# A Small Binder on the Arginine-Rich Face of RloB

## The surface being covered

The surface in question was a patch on an RloB family protein from Streptomyces, where a strand, parts of several helices and some loops came together. Arginines dotted it, with small and greasy residues between them. The binder was a minibinder of 94 residues. Every structure and every verdict below was computed from predicted complexes; nothing was measured.

Target sequence: MREARKRLLVVCGALVTESAYLRGLRAHAANPAVALRVVERPCAPTQLVSYTADLRDRSPGDFDEAWYVFDIDEFRDVPRAVSDAIRRDVKVAVSNPCFELWLLLHFTDHGAYAESYARLLPHLTKHLPRYDKARLDFRHFADGRHDAVRRAKTLSPEGKEHEVNPSSGVWRLAEEVAGPPRG

Starting binder, the first baseline: MKKLYKLLGIENLKEKLEAEDGLITVEIKFSIPKKNMKKYYKYLDKLVEELIEEYGKKLNKKYKIKDEGASYSIVEKEKGNKVDIEIFISYPLK

Predicted structure:
Amino acid sequence: MREARKRLLVVCGALVTESAYLRGLRAHAANPAVALRVVERPCAPTQLVSYTADLRDRSPGDFDEAWYVFDIDEFRDVPRAVSDAIRRDVKVAVSNPCFELWLLLHFTDHGAYAESYARLLPHLTKHLPRYDKARLDFRHFADGRHDAVRRAKTLSPEGKEHEVNPSSGVWRLAEEVAGPPRG
Amino acid sequence: MKKLYKLLGIENLKEKLEAEDGLITVEIKFSIPKKNMKKYYKYLDKLVEELIEEYGKKLNKKYKIKDEGASYSIVEKEKGNKVDIEIFISYPLK
């Protein structure tokens, strides 16, 4: 019998950026006890919860955890989507206002209110002048990933990221993708 | 494995190797007809295991790969009547 892997299903509401980050993190952590499956499905957060739960339920036992990842600034009914996810045992990684806040935390603290992606981008490009969300290279974030977790934990209580600007719950997903420390 | 490729309707298969500090990653990209996705999910574990073993043997000829096993991720992207699949398998080096 083969050694069991923790099977993570992650549905991303945006194209490219989140999946590239997660794939790079999985490769960097190189933990053979974790299997990561990412589905890119750009749609409203409430549709993502239903889609994620349905995908998990079609194959009982194929996944240990189901997650969806989205930015709060792209959708209106985020609080309902979060409560629906809780009821259906789908974990959420919300970035407020957007995923680039999580990326910025790899380089610096940032606690100032951030209205949008456009407000955050100049802060991120101070550290990564050639940042291109369509061509994310995880190697730029590898050194700062533990700092990002620490900084994200200081910004919001767990599970309240949709109510706290700025914040990101991606740190919880990132820890699952990296897997437990070995030894 | 070629049997699984035909069964699943795998098209446009491309592979690429990327060496990084302490790792070799094989990137395997292909397309599957959307109507074959139920079949793909049924055989996905077998497909991945065969890919891990095949590339592991191949790469171990040129590199010293640790016995810790491979890690992998899969990215699935719907494209109309097809789904683009990207499988990334990473082998730690000694």

The binder's strand 3 ran beside the target strand V34 to E40, sharing backbone hydrogen bonds with L36, V38 and E40. Its side chains reached R26 on one side and R37 on the other. Binder helix 2 lay over R2, R7, R37 and L55, and strand 4 added contacts to R23 and R26. Each candidate changed the current baseline, and replaced it only if it was predicted to be better.

## Strand 3, its leading loop and the outer helix

The first candidate carried E76D, in the middle of strand 3, and was predicted to bind more weakly than the baseline. E76 had packed on the target's R37 and V39 and formed a salt bridge with R37. D76 kept the backbone bonds to V38 and E40 and the packing on V39, but lost R37. Aspartate has the same charge on a shorter side chain, so reach was probably the problem. The baseline stayed put.

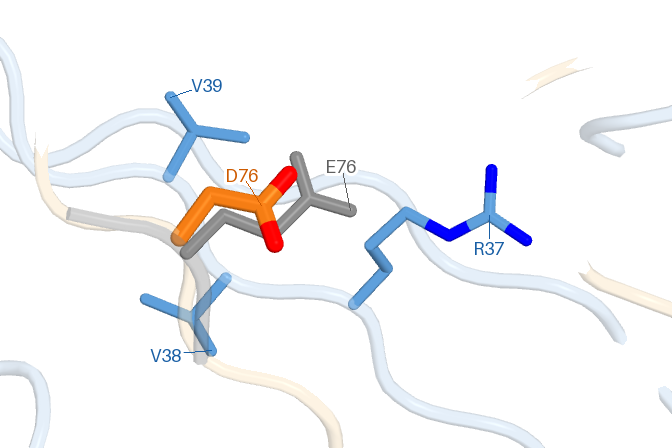
E76D on the binder, drawn with target residues R37, V38 and V39; the old side chain is gray, the new one orange and the target blue. Only one of the repeated predictions is pictured each time, with dashes for its possible hydrogen bonds; only those that persist from model to model count as bonds in the text.

Next came E68N, in the loop leading into strand 3. This substitution was predicted to be helpful, and it was carried forward into a new baseline. Its direct contacts hardly explain that: both E68 and N68 only grazed the target's P32. Farther along, the binder's E78 picked up a hydrogen bond to Y51. The target's acidic E3 lies nearby, so removing a negative charge may have eased some repulsion, though that is only an inference.

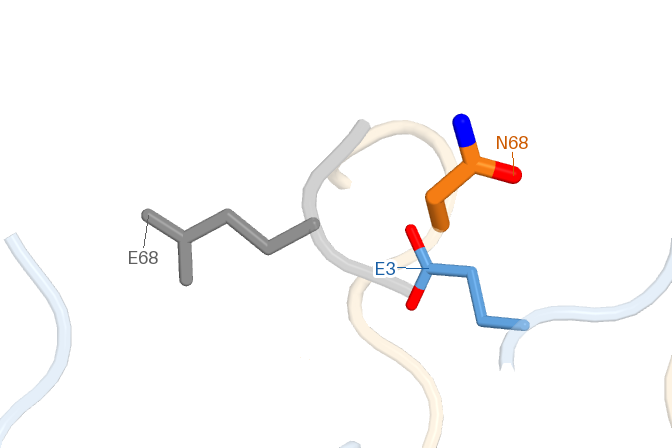
E68N on the binder, with target residue E3.

K42H, on helix 2, was predicted to be harmless, leaving the candidate about level with the baseline, which was kept. Neither the lysine nor the histidine held a steady contact with the target, which fits a position that matters little to the interface.

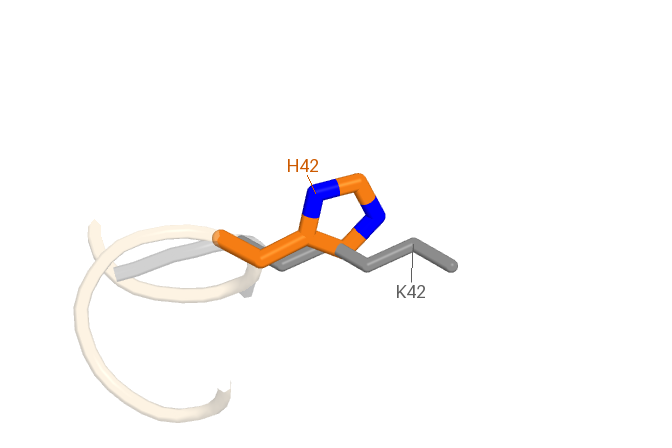
K42H on the binder, with no target residue close enough to be drawn.

## Acids facing arginines

The next candidate combined E49A + A70V + E76M, and was predicted to be far more weakly bound than the baseline. In the baseline, E49 packed on R2, the backbone of A70 hydrogen-bonded to R5, and E76 held R37. The altered complex could not be modelled with confidence, so its new contacts can't be read. Two acids facing arginines had become uncharged, a plausible cause, but the three substitutions can't be separated. None was kept.

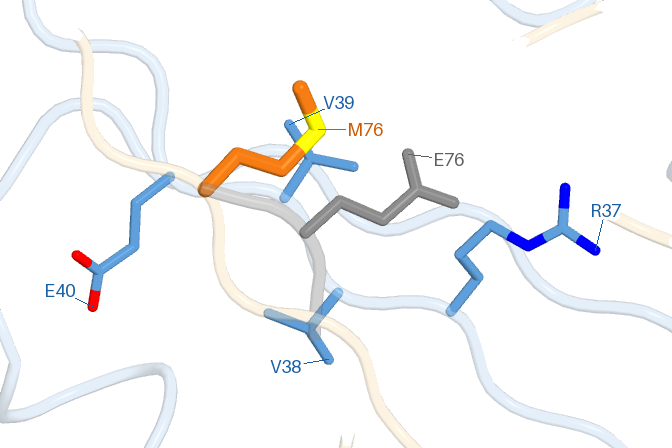
E76M on the binder, with target residues R37, V38, V39 and E40.

D45E + E49I + S73G followed, and together they were predicted to be very harmful. D45 had formed a salt bridge with R7, and E49 had packed on R2; their replacements held nothing steadily. S73 had hydrogen-bonded to R26 and packed on R26 and L36, whereas G73 only brushed them. Glycine has no side chain to offer, which likely cost something at R26. Bonds from E78 to Y51 and from the F88 backbone to R26 also went. The baseline was unchanged.

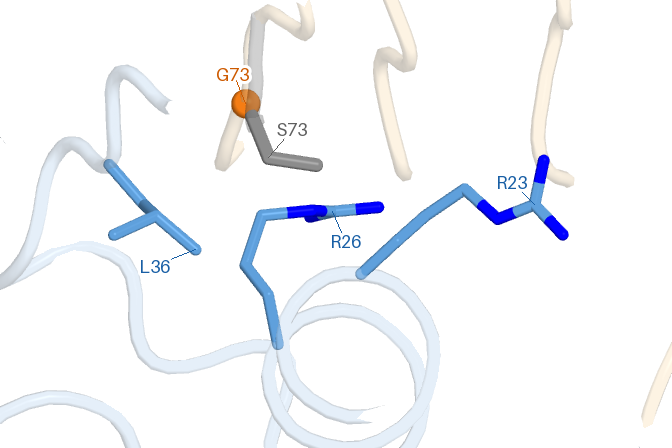
S73G on the binder, with target residues R23, R26 and L36.

With L23W + E76Q + E78D, the candidate was again predicted to bind much more weakly. L23, on strand 2, had sat near A30; E76 had paired with R37; E78 had formed a salt bridge with R41 and a hydrogen bond to Y51. No trustworthy complex emerged, so what replaced those contacts is unknown. Glutamine is neutral and cannot offer R37 a salt bridge, which may have contributed, but no single substitution can be blamed. The baseline stood.

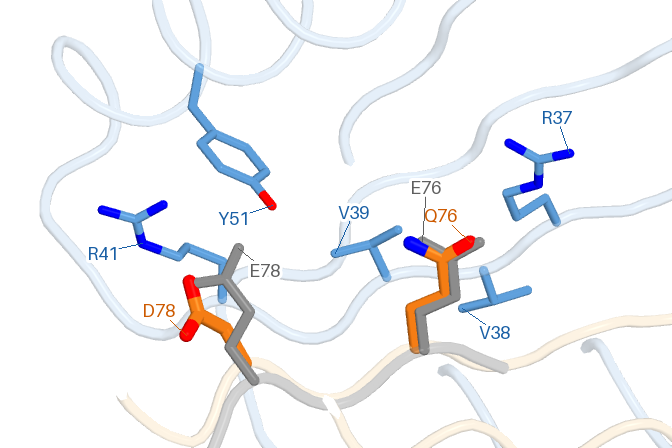
E76Q and E78D on the binder, with target residues R37, V38, V39, R41 and Y51.

## The serines around R26

S90N stood alone, on strand 4, and was predicted to be strongly harmful. S90 had hydrogen-bonded to R26; N90 packed on A27 instead. The disturbance spread: S71 and S73 lost their hydrogen bonds to R26, as did the backbone of F88, while V75 gained only packing on E40. Asparagine is polar too, but larger, so crowding is a reasonable guess. The serine was retained.

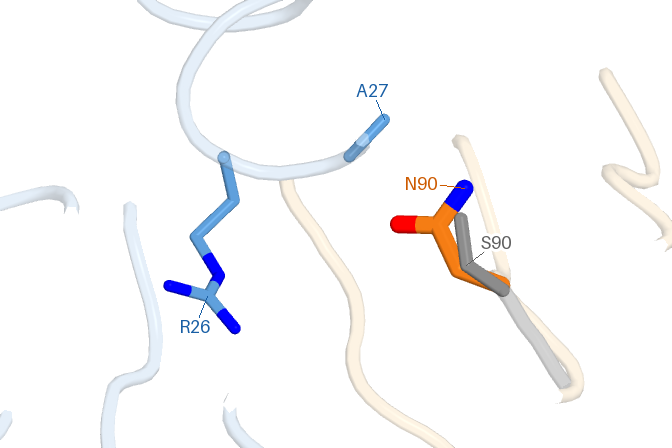
S90N on the binder, with target residues R26 and A27.

The same change returned in N60S + S73I + S90N, and this candidate was also predicted to be far worse than the baseline. Residue 60 touched nothing steadily in either form. I73 packed on R23, R26, L36 and V38, yet gave up the hydrogen bond to R26, and N90 again moved to A27. S71 lost its side-chain bond to R26, though the backbone of Y72 gained one. A greasy side chain can't replace a serine's hydrogen bond, but S90N alone was already damaging, so the share owed to S73I stays open. Nothing was carried forward.

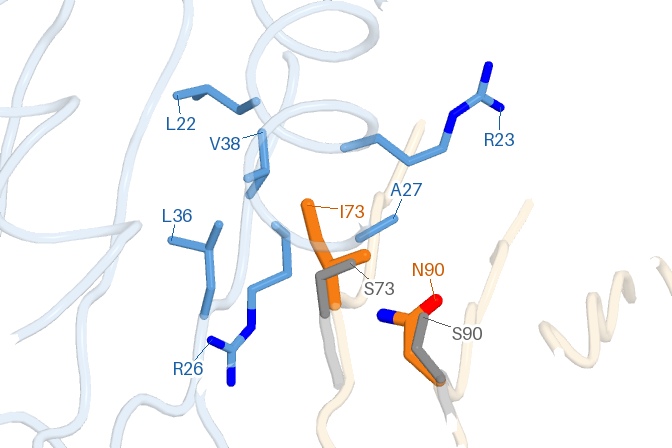
S73I and S90N on the binder, with target residues L22, R23, R26, A27, L36 and V38.

E20Y + S71A + E78N was predicted to bind more weakly, by a plain rather than a large margin. There were real gains: Y20 packed on H28 and R139, and nearby E18 and D21 formed salt bridges with R139 and R182. N78 bonded to the backbone of E40 but gave up R41 and Y51. At the center, A71 kept its packing on A30 but lost both bonds to R26, and S73, S90 and the F88 backbone let go of R26 too. Alanine has no hydroxyl, which may account for part of this. The baseline held.

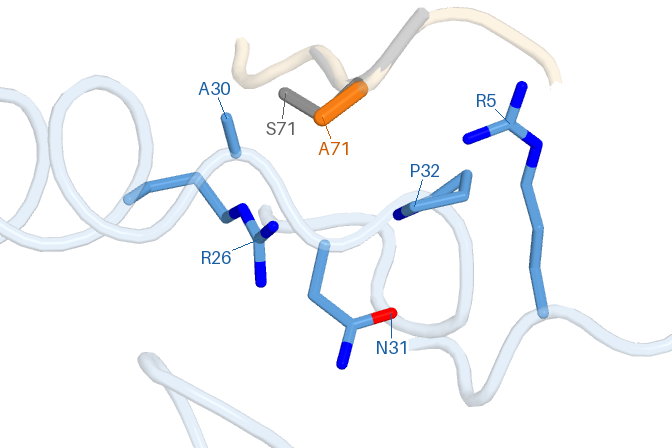
S71A on the binder, with target residues R5, R26, A30, N31 and P32.

## Around R5

D45N + I52E + Y72H was predicted to bind more tightly, and all three substitutions entered the new baseline. On helix 2, N45 gave up the salt bridge with R7 and merely grazed D62, while E52 formed a new salt bridge with R5, which I52 had barely met. On strand 3, Y72 had packed on R5; H72 hydrogen-bonded to it, and kept A35 and the backbone pairing with L36. The E78 bond to Y51 was lost. An acid beside an arginine is a sensible source of gain, but the three came together, so credit can't be divided.

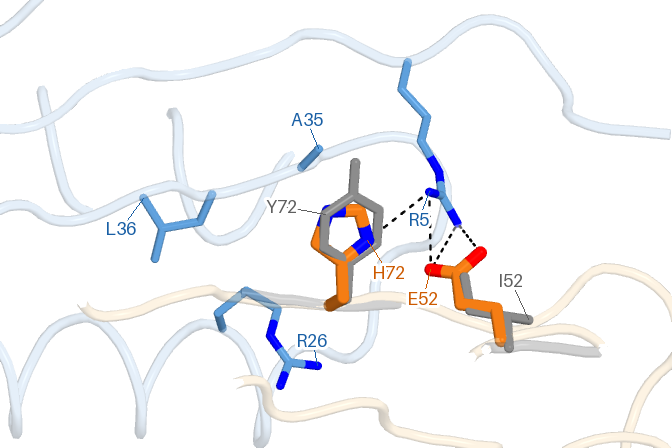
Y72H and I52E on the binder, with target residues R5, R26, A35 and L36.

## Strand 3 between R26 and R5

Against this new baseline, K42H + S71N + S73I was predicted to be severely harmful. K42H, harmless by itself earlier, again touched nothing. N71 still hydrogen-bonded to R26 but lost its backbone bond there and its packing on A30. I73 exchanged its bond to R26 for wider packing. E52 and H72 both lost R5. Swapping a small polar residue for a bulky greasy one may have shifted the strand, though S71N could share the blame. The baseline remained.

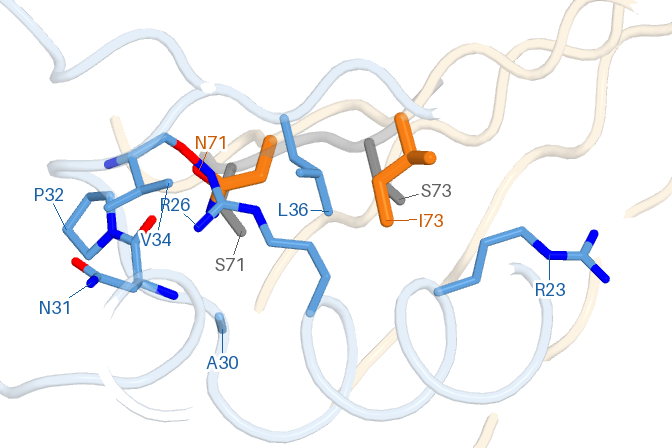
S71N and S73I on the binder, with target residues R23, R26, A30, N31, P32, V34 and L36.

G69K + S73I + V75I fared no better, predicted to be much weaker than the baseline. K69 gained a salt bridge with E3 and packed on P32, and I75 settled against S19 and R23. Meanwhile I73 again lost its hydrogen bond to R26, and the backbone of F88 lost its own. Added packing evidently didn't offset the total cost, but the contacts don't show which change did the harm. All three were dropped.

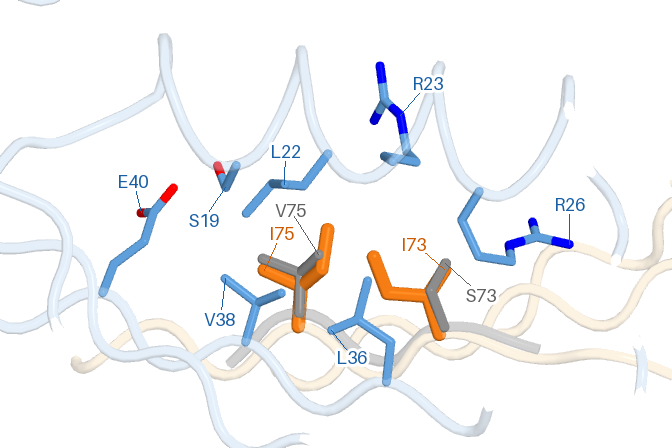
S73I and V75I on the binder, with target residues S19, L22, R23, R26, L36 and V38 and E40.

Y41F + S73I + S90N was likewise predicted to bind far more weakly. F41 kept L55 but lost R37, I73 packed only on R23 and V38, and N90 held nothing steadily. S71 lost both bonds to R26, and H72 lost its backbone pairing with L36. Two hydrogen-bonding serines had gone at once, a likely burden beside an arginine, and S90N had been harmful alone. The baseline did not move.

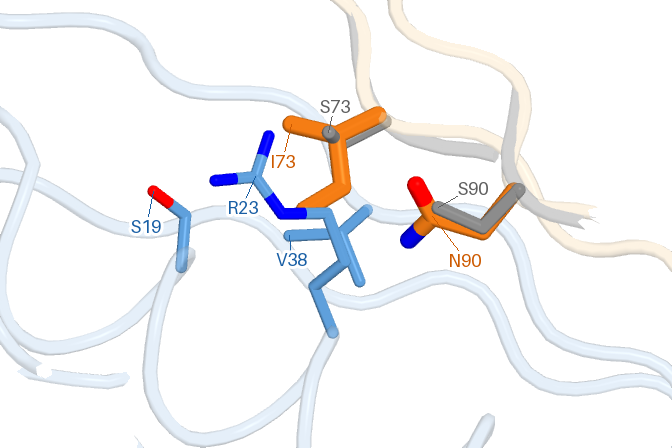
S73I and S90N on the binder, the old binder laid onto the new pose, with target residues S19, R23 and V38.

## Under the helix and along the strand

L23I + Y41F + K42H was predicted to be strongly harmful, although its contacts changed little. I23 brushed A27, H28 and A30, much as L23 had brushed A27 and A30. This time F41 kept R37 and lost L55. E20 gained packing on R139, and the H72 backbone gained a bond to R26 as the S71 backbone lost one. These shifts don't explain so large a drop. The baseline was kept.

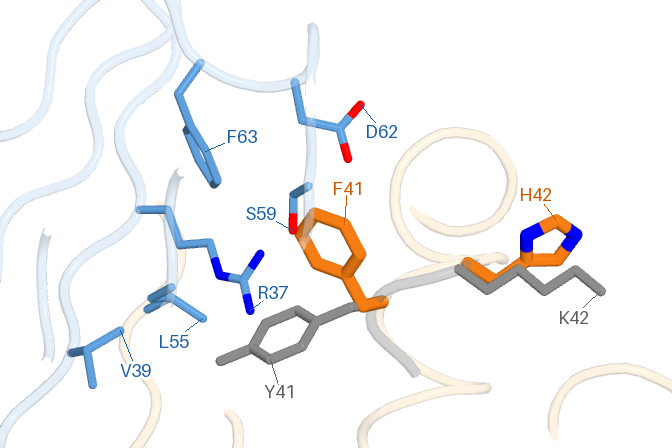
Y41F and K42H on the binder, with target residues R37, V39, L55, S59, D62 and F63.

I74Q, alone in the center of strand 3, was predicted to be far more harmful than harmless. I74 had packed on R37 while its backbone paired with L36 and V38. No reliable complex was predicted for Q74, so its contacts are unknown. A polar side chain probably suits this spot less well than a greasy one. The baseline stood.

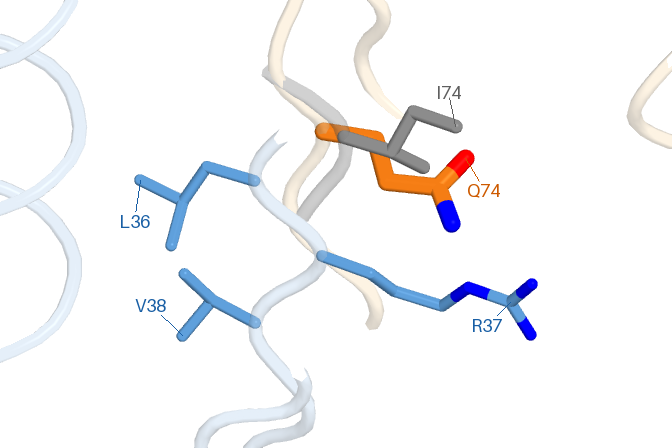
I74Q on the binder, the variant laid onto the earlier design's pose, with target residues L36, R37 and V38.

The overall best was therefore the baseline carrying E68N, D45N, I52E and Y72H, predicted to bind far more tightly than the start: MKKLYKLLGIENLKEKLEAEDGLITVEIKFSIPKKNMKKYYKYLNKLVEELEEEYGKKLNKKYKIKDNGASHSIVEKEKGNKVDIEIFISYPLK

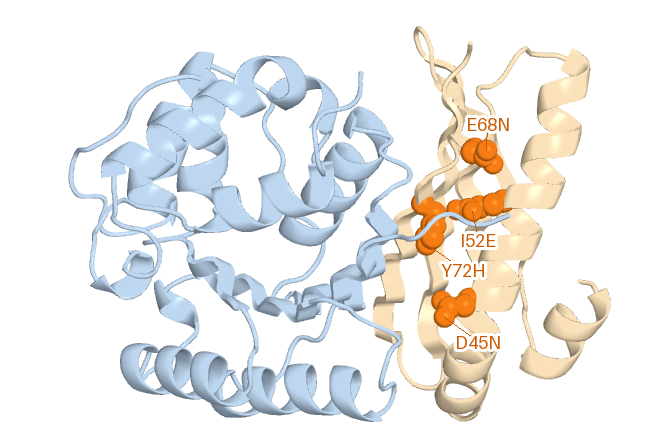
The whole final complex, target pale blue and binder pale orange, with the side chains that differ from the start as orange spheres.

## What this target wants from a binder

The predictions favored a strand 3 that pairs with the target's L36, V38 and E40 and places the right side chain at each step. Position 76 wanted glutamate for R37: aspartate was worse by itself, and methionine and glutamine appeared only in failing combinations. Position 74 favored isoleucine over glutamine.

Around R26, small hydroxyl side chains looked best. S90N was harmful alone; glycine or isoleucine at 73, and alanine or asparagine at 71, always failed in company, so their separate costs are uncertain. Near R5, glutamate at 52 and histidine at 72 came in with a gain they shared with D45N. Asparagine at 68 helped by itself, and position 42 tolerated change.

The advice, then, is to match arginines with acids of sufficient reach or with small polar groups, and to be wary of trading those for grease or bulk. New contacts at the edge did not rescue a candidate that had loosened its hold on R26.